# Minibinder substitutions against metalloproteinase inhibitor 4

The target is metalloproteinase inhibitor 4.

Target sequence: MPWSPLAALSWALVLRLLALLWPPGRGEACSCAPAHPQQHVCHSALVIRAKISSEKVVPASEDPADTQKMIRYEIKQIKMFKGFEKAKDIQYVYTPFDSSLCGVKLETNSQKQYLLTGQILSDGKVFIHLCNYIEPWEDLSLVQRESLNHHYHQNCGCQITTCYAVPCTISAPDECLWTDWLLERKLYGYQAQHYVCMKHVDGICSWYRGHLHLRKEYVDIVQP

Starting binder sequence: MSEREELFKDFLILANEAAQKNSPALLDKLIDKAEELEGRELTSEEKEIFALLFFSDKEGSQKFFAALVDLYKKFKDEDDEDFF

Co-folded model of the target and the binder:
């Protein structure tokens, strides 16, 4: 009796059983809901460009029973894009010490600049973590740098939804579909770097491509 | 190489929006982007095919978009192999 058909069924059963025994994922306790850079700007209390001067490990609270630690980064604020009503000049930002609690490591190199997005805690501390949008300034596209001034926060009435696979459909006219993961298997791909979801006068939102190509054409036509 | 891939990503982003919103204005923009990508004007027959695909029902439009995504992924794989 040839058992090749039974062997094929046996392998399929083994693969299904292995999938069931596969651990649910290991390692890091910090996982983030994906968000387009525009969503980060809209949902954050603060959006700043800064250098990191120094760092110090500090207690998370004055309660001696609380053994949690934080890193206090001393910053030099270069520009604030959002948060003027809450704070005008930020000296310190705080992050969890443990990476398992979403702590973020920043270089204290005087040459390196960062875009920081974050929240203000009830005690007034500026708080950042790994799930905020934190990038070296030099890694931002020209479209992103320009959009930080106006376009992102002016369009917070739009909703942006991540597409993980097809089919992916909008549920409302103020929704834009974000496809970087679908196309590139990364969260901050081409659409994050070059597109803004913009609300038109009729309340409909759609993607607007930044004018990197128009910038080149504009210089050639208009003047220096 | 990089510029053509960017044009294709722009086309895919616009194609997805056109499929969601069933808008003649978005279809016109999609055709313009396709002409830029191909480096020629599309024929009337080609434009009619685009219109038919985007005015199909939602399931049909999603299948068409999925086919375009598959084409992009094959295009990207060929560029990687052409280097050597």
């Amino acid at each position: 009796m040839p058992w090749s058909p039974l062997a094929a069924l046996s392998w399929a059963l083994v693969l299904r059983l292995l999938a069931l025994l596969w651990p649910p994922g290991r390692g890091e306790a910090c996982s983030c809901a994906p968000a387009h850079p525009q969503q980060h700007v809209c949902h954050s209390a603060l959006v700043i460009r800064a250098k990191i001067s120094s760092e110090k490990v500090v207690p998370a609270s004055e309660d001696p029973a609380d053994t949690q630690k934080m890193i206090r980064y001393e910053i030099k604020q270069i520009k604030m894009f959002k948060g003027f009503e809450k704070a005008k000049d930020i000296q310190y930002v705080y992050t969890p010490f443990d990476s398992s609690l979403c702590g973020v490591k920043l270089e204290t190199n005087s040459q390196k600049q960062y875009l920081l997005t974050g929240q203000i805690l009830s005690d007034g501390k500026v708080f950042i973590h790994l799930c905020n949008y934190i990038e070296p300034w030099e890694d931002l596209s020209l479209v992103q740098r320009e959009s930080l001034n106006h376009h992102y926060h002016q369009n917070c009435g739009c909703q942006i939804t991540t597409c993980y696979a097809v089919p992916c459909t909008i549920s409302a006219p103020d929704e834009c579909l974000w496809t970087d993961w679908l196309l590139e298997r990364k969260l901050y791909g081409y659409q994050a770097q070059h597109y803004v979801c913009m609300k038109h006068v009729d309340g409909i939102c759609s993607w607007y491509r930044g004018h990197l190509h128009l910038r080149k054409e504009y210089v050639d036509i208009v003047q220096p | 190489m990089s510029e053509r891939e960017e044009l294709f990503k722009d086309f895919l982003i616009l194609a997805n929006e056109a499929a969601q919103k069933n808008s003649p204005a978005l279809l016109d923009k999609l055709i313009d982007k396709a002409e830029e990508l191909e480096g020629r004007e599309l024929t009337s027959e080609e434009k009619e095919i685009f219109a038919l695909l985007f005015f199909s029902d939602k399931e049909g439009s999603q299948k068409f978009f999925a086919a375009l995504v598959d084409l992009y992924k094959k295009f990207k794989d060929e560029d990687d192999e052409d280097f050597f």

All structures here are predicted, and every binding outcome is computed from them rather than measured.

## 1. L12A, E17L, Q62E, Y72I

With L12A, E17L, Q62E and Y72I, the binder is predicted to bind far more weakly than the starting design. Originally, binder L12 and Y72 share target L183, E17 hydrogen-bonds to the backbone of target W207, and Q62 rests on target T169. The variant cannot be placed reliably. Shrinking the hydrophobic cover of L183 and removing a hydrogen-bonding side chain are both plausible costs.

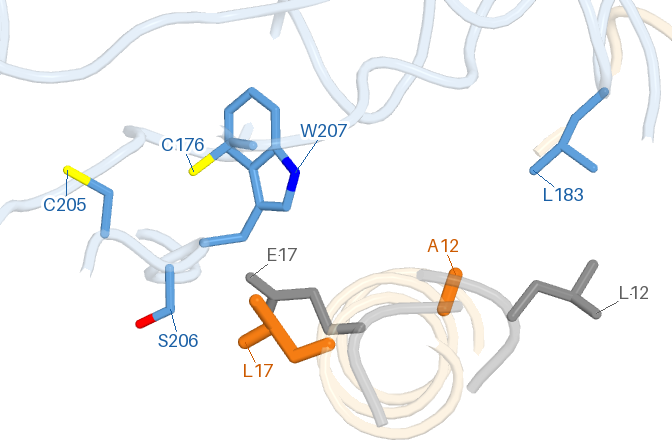
E17L and L12A on the earlier pose, with old side chains gray, new ones orange, and target C176, L183, C205, S206 and W207 blue. In every panel, a dashed line is a polar contact in that particular model; the text follows the consensus of the predictions, so the two can differ.

## 2. K9D, N16H, V69F, K73Q

The modelled interface deteriorates sharply with K9D, N16H, V69F and K73Q. Binder K9 starts with a salt bridge to target E184, V69 sits against target L182 and L183, and N16 and K73 make only glancing contact. No dependable binding position emerges. Aspartate may repel E184 and phenylalanine may crowd the leucines, but neither is tested alone.

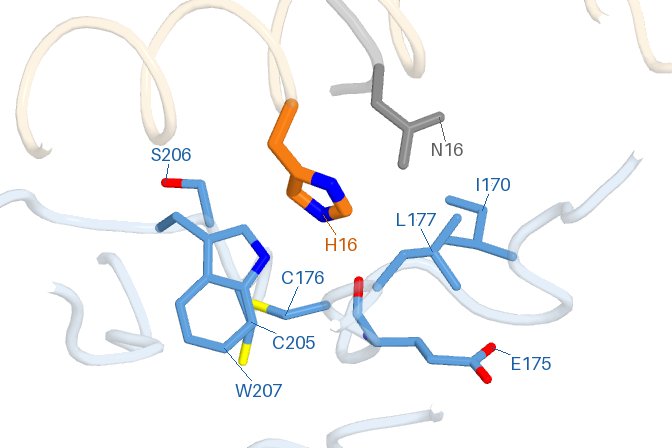
N16H on the earlier pose, with target I170, E175, C176, L177, C205, S206 and W207.

## 3. D10E, Q62M

Together, D10E and Q62M are predicted to impair binding severely. Binder D10 hydrogen-bonds to target Y190 and Y195 and forms a salt bridge with target R209, while Q62 simply lies against target T169. The new contacts are too uncertain to read. Glutamate keeps the charge but is one carbon longer, which may misalign this polar network.

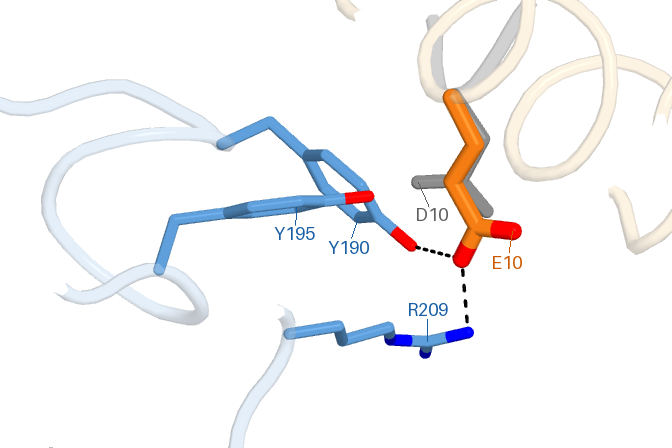
D10E with target Y190, Y195 and R209.

## 4. K9R, D10Y

The variant carrying K9R and D10Y is inferior by the score. Binder R9 keeps the salt bridge to target E184, adds another to D180 and hydrogen-bonds to T179. Binder Y10, however, only leans on target Y195, giving up the aspartate's hydrogen bonds and its pairing with target R209. That loss appears to outweigh whatever the arginine adds.

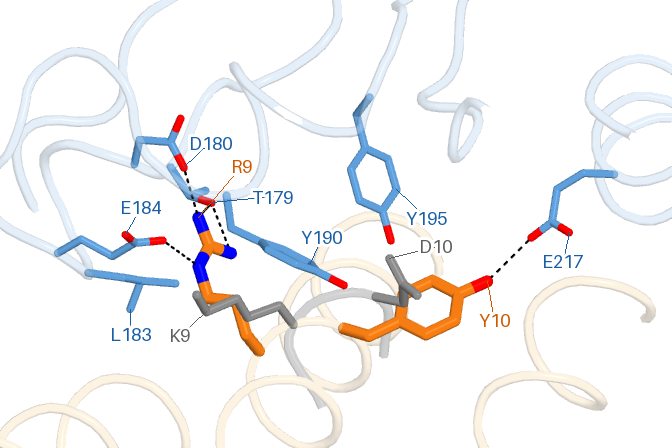
K9R and D10Y with target T179, D180, L183, E184, Y190, Y195 and E217.

## 5. I13V, K58R, F65G, A66L

Combining I13V, K58R, F65G and A66L is expected to hurt greatly. Binder I13 nestles among target Y190, Q191, Y195 and W207, while K58 has no consistent partner. Binder F65 and A66 cover target V166, with F65 also reaching L182. The variant finds no convincing placement. Glycine is a likely liability, since it removes the ring and tends to destabilize helices.

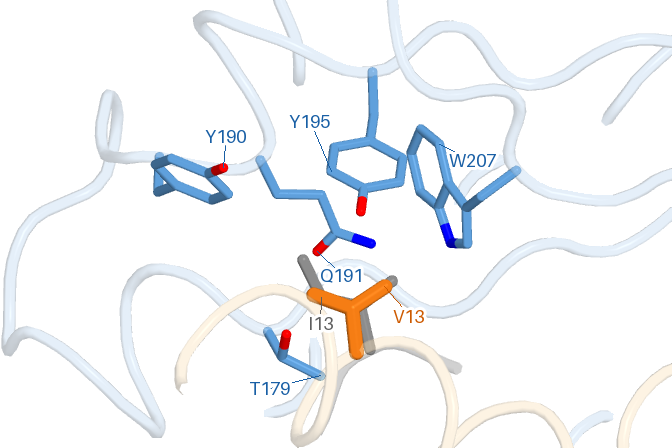
I13V on the earlier pose, with target T179, Y190, Q191, Y195 and W207.

## 6. Q20E, V69W

Much weaker binding is predicted for Q20E with V69W. Binder Q20 hydrogen-bonds to the target backbone at C168 and I170, and V69 meets target L182 and L183. The altered complex is unresolved. Glutamate lacks glutamine's hydrogen-bond donor and tryptophan may be too bulky beside the leucines, so either could be responsible.

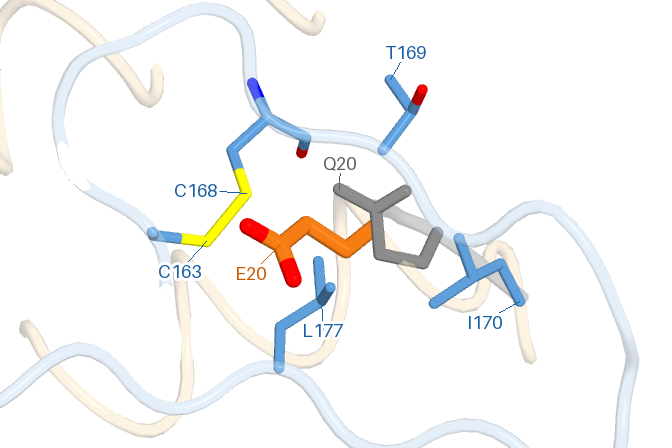
Q20E on the earlier pose, with target C163, C168, T169, I170 and L177.

## 7. K58L, A66P

K58L and A66P are predicted to impair binding. Binder position 58 has no lasting target contact in either form, and P66 touches target V166 as the alanine does, but the binder shifts on the target. Proline cannot donate a backbone hydrogen bond, so it may distort the binder's fourth helix.

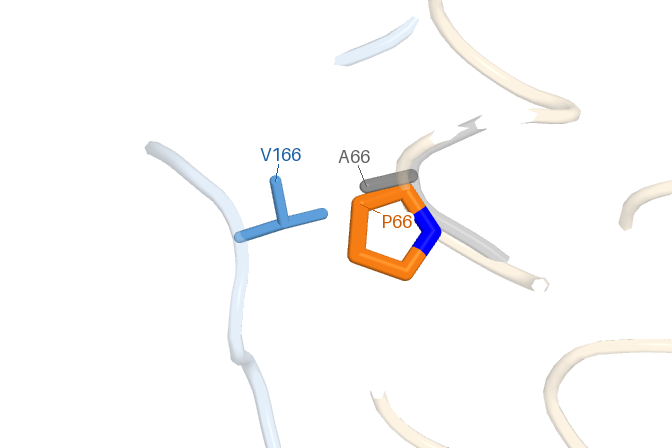
A66P with target V166.

## 8. A18L, F65Y

With A18L and F65Y, the binder is predicted to bind more tightly, and this becomes the best design so far. Binder F65 contacts target V166 and L182, whereas Y65 rests only on V166 in this model. Binder position 18 engages the target neither before nor after. Tyrosine preserves an aromatic ring over the valine, but the contacts do not explain the gain.

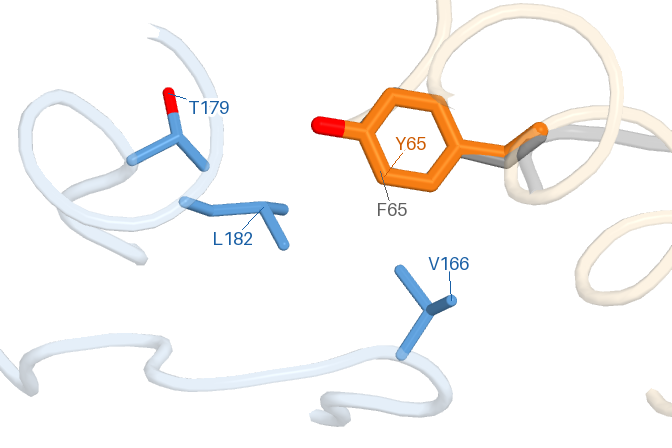
F65Y, with the old binder overlaid on the new pose, beside target V166, T179 and L182.

## 9. Q20N, L30F

The modelled interface improves with Q20N and L30F, and both are carried forward. The shorter binder N20 stays against target T169 and I170 and keeps the hydrogen bond to the I170 backbone, though here it lets go of C168 and L177. Binder K21 gains a hydrogen bond to the backbone of target E175. The smaller amide may let this region settle better, or binder F30, which has no regular target partner, may act through the fold.

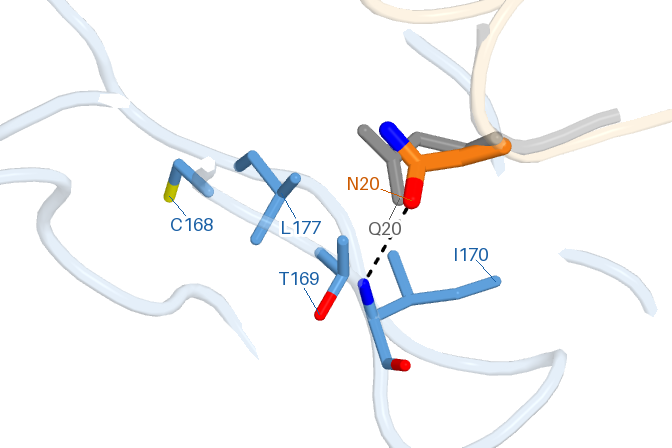
Q20N with target C168, T169, I170 and L177.

## 10. E6R, D10K, E17R, N20T

E6R, D10K, E17R and N20T give a variant that is far inferior by the score. Beforehand, binder E6 lies on target Y190, D10 engages target Y190, Y195 and R209, and E17 and N20 hydrogen-bond to the target backbone. No trustworthy arrangement remains. Three charge reversals along one helix probably disrupt these interactions, particularly by putting lysine near the positive R209.

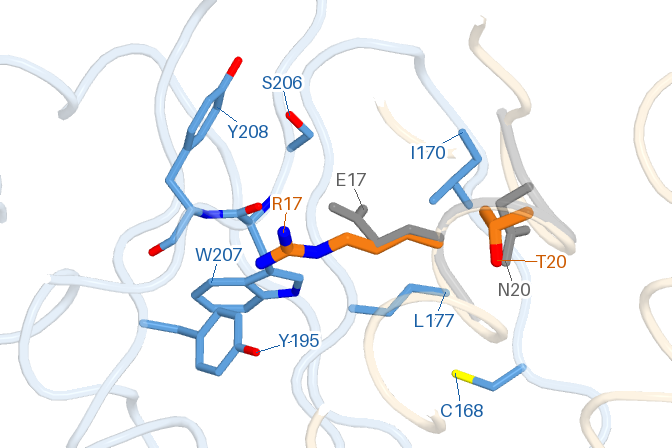
N20T and E17R on the earlier pose, with target C168, I170, L177, Y195, S206, W207 and Y208.

## 11. L12I, N16R, E17R, Y65N

A large drop in binding is predicted for L12I, N16R, E17R and Y65N. In the best design so far, binder L12 meets target L183, N16 grazes target C168, L177 and T179, E17 bonds to the target W207 backbone, and Y65 covers target V166 and L182. The variant's position is uncertain. Adjacent arginines may fit this surface poorly, and asparagine offers little of the ring's hydrophobic area.

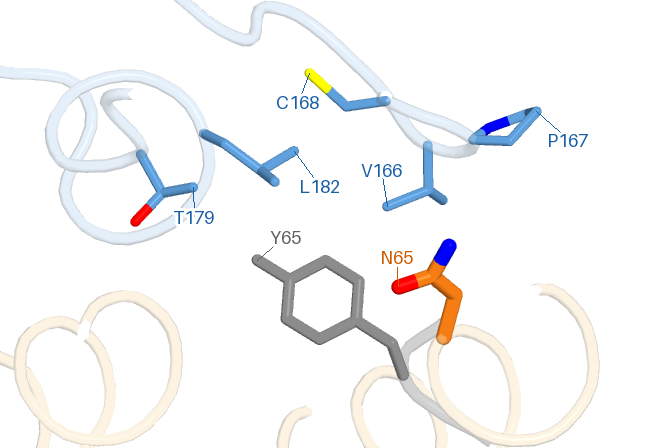
Y65N on the earlier pose, with target V166, P167, C168, T179 and L182.

## 12. L12V, N20F, Y65H, K73H

The set L12V, N20F, Y65H and K73H is expected to hurt. Binder F20 spreads over target C168, T169, I170 and L177 but loses the backbone hydrogen bond, and binder K21 slips off I170. Binder H65 only brushes target V166 and L182. These losses seem to matter more than the contacts at target L183, which keeps binder V12, gains K9 and adds a backbone hydrogen bond with H73.

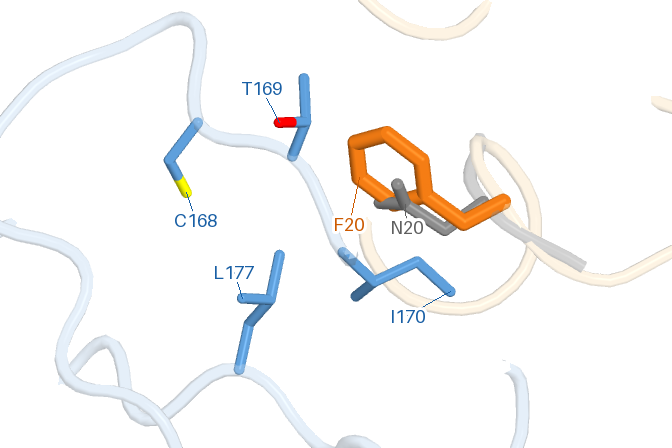
N20F with target C168, T169, I170 and L177.

## 13. M1L, Q62M

Predicted binding is essentially unchanged by M1L and Q62M, and neither is kept. Binder position 1 loosens from target Y190, position 62 goes from fleeting contact to resting on target T169, and the binder shifts. Tolerance of Q62M here points to D10E as the likelier problem in variant 3, although the backgrounds differ.

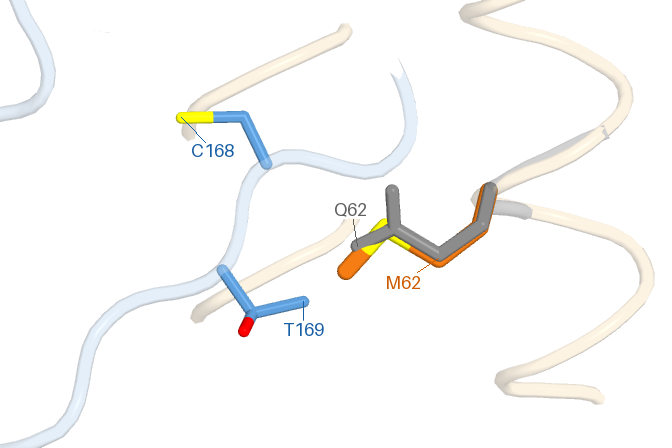
Q62M, with the old binder overlaid on the new pose, beside target C168 and T169.

## 14. L7I, K9F, I13V, N16L

L7I, K9F, I13V and N16L are predicted to improve binding, and all four join the best design so far. Binder F9 trades the lysine's salt bridge for broad contact with target L183, E184, Y190 and Q191, while binder K76 takes over the pairing with E184. Binder L16 settles on target C168 and L177, which the asparagine hardly reaches. Binder V13 keeps target Y195 and W207 but leaves Q191, and position 7 stays out of the interface.

Elsewhere, binder Q62 gains contact with target P167 and a hydrogen bond to the C168 backbone, while V69 loses target L182. Better hydrophobic burial at positions 9 and 16 is a reasonable explanation, though no substitution is isolated.

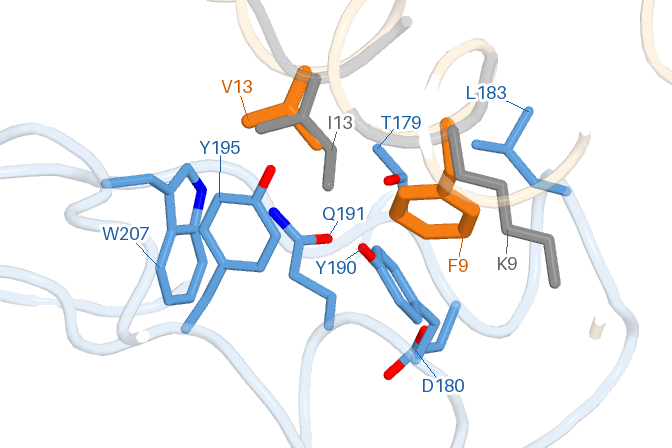
K9F and I13V with target T179, D180, L183, Y190, Q191, Y195 and W207.

## 15. L52K, F83Y

The variant with L52K and F83Y is about level by the score and is not adopted. Neither binder position contacts the target consistently, before or after, which fits the lack of effect.

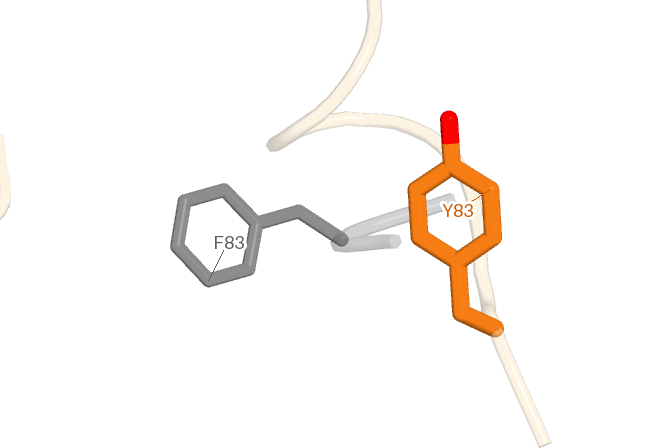
F83Y, with the old binder overlaid on the new pose and no target residue near enough to draw.

## 16. K21M, P24E

With K21M and P24E, the binder is predicted to bind more weakly. Binder K21 lies along target I170 and hydrogen-bonds to the backbones of target E175 and C205, whereas M21 just touches target I204. Binder D10 also loses its hold on target Y190, although V69 regains target L182. Binder position 24 has no stable partner either way, so losing lysine's hydrogen-bonding amine is the likelier cause.

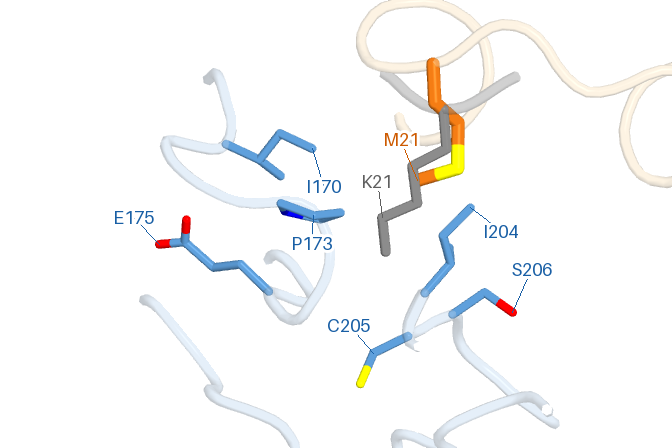
K21M with target I170, P173, E175, I204, C205 and S206.

## 17. M1E, D10E, L12Y, V13A

Under M1E, D10E, L12Y and V13A, the modelled interface deteriorates greatly. Binder M1 ordinarily touches target Y190, D10 holds its polar network, L12 meets target L183, and V13 sits on target Y195 and W207. The variant has no well-defined placement. D10E is again suspect, but tyrosine may also crowd L183, and alanine may leave a gap against the aromatic rings.

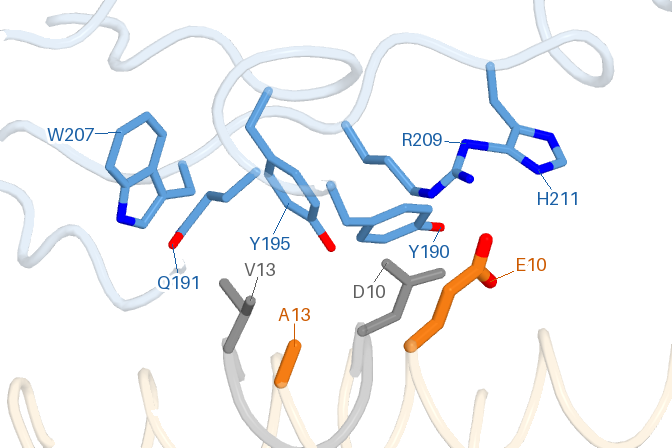
D10E and V13A on the earlier pose, with target Y190, Q191, Y195, W207, R209 and H211.

## 18. R4K, K76R

R4K and K76R are expected to make little difference and are not retained. Binder position 4 remains uninvolved. Binder R76 only skims target L183 and E184, losing the lysine's salt bridge, which suggests that this charge pair is dispensable.

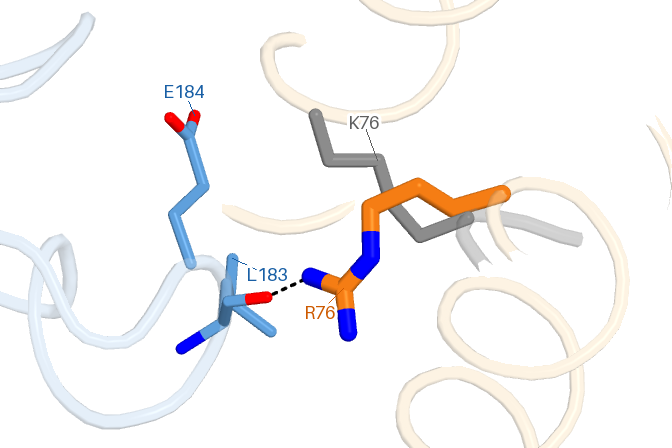
K76R with target L183 and E184.

## The best design

Variant 14 is the best overall and is predicted to bind far more tightly than the starting design, with a confidently modelled interface. It carries L7I, K9F, I13V, N16L, A18L, Q20N, L30F and F65Y.

Final binder sequence: MSEREEIFFDFLVLALELANKNSPALLDKFIDKAEELEGRELTSEEKEIFALLFFSDKEGSQKFYAALVDLYKKFKDEDDEDFF

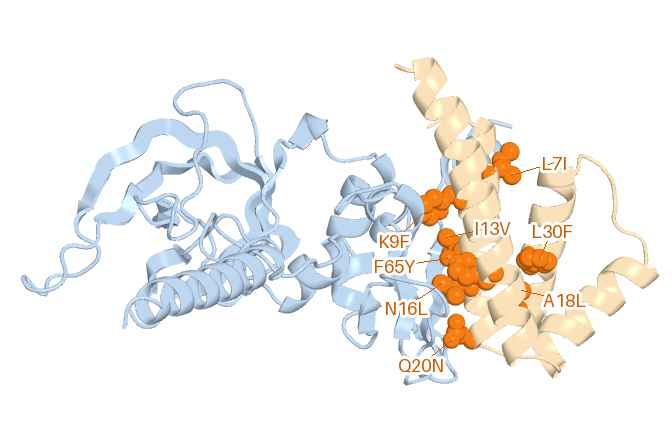
The whole final complex, with the target pale blue, the binder pale orange and side chains that differ from the start as orange spheres.

## What this target wants from a binder

The predictions favor a first helix that combines hydrophobic contact with precisely placed polar groups. Binder F9 and L12 cover target L183, V13 fits against target Y195 and W207, and L16 meets target C168 and L177. Aspartate is preferred at binder position 10, facing target Y190, Y195 and R209, and every variant replacing it is inferior by the score. The target's exposed backbone is served by glutamate at 17, a neutral amide at 20 and lysine at 21 in the adjoining loop.

On the binder's fourth helix, the models favor a large aromatic ring at 65 over target V166 and L182, alanine at 66, and a compact hydrophobic residue at 69, which joins Y72 against target L183.

The predictions argue against lengthening D10, reversing the first helix's acidic charges, removing hydrogen-bond donors at 20 or 21, shrinking the ring at 65, and placing proline at 66 or bulky aromatics at 69. Because every variant combines substitutions, these preferences for individual positions remain inferences.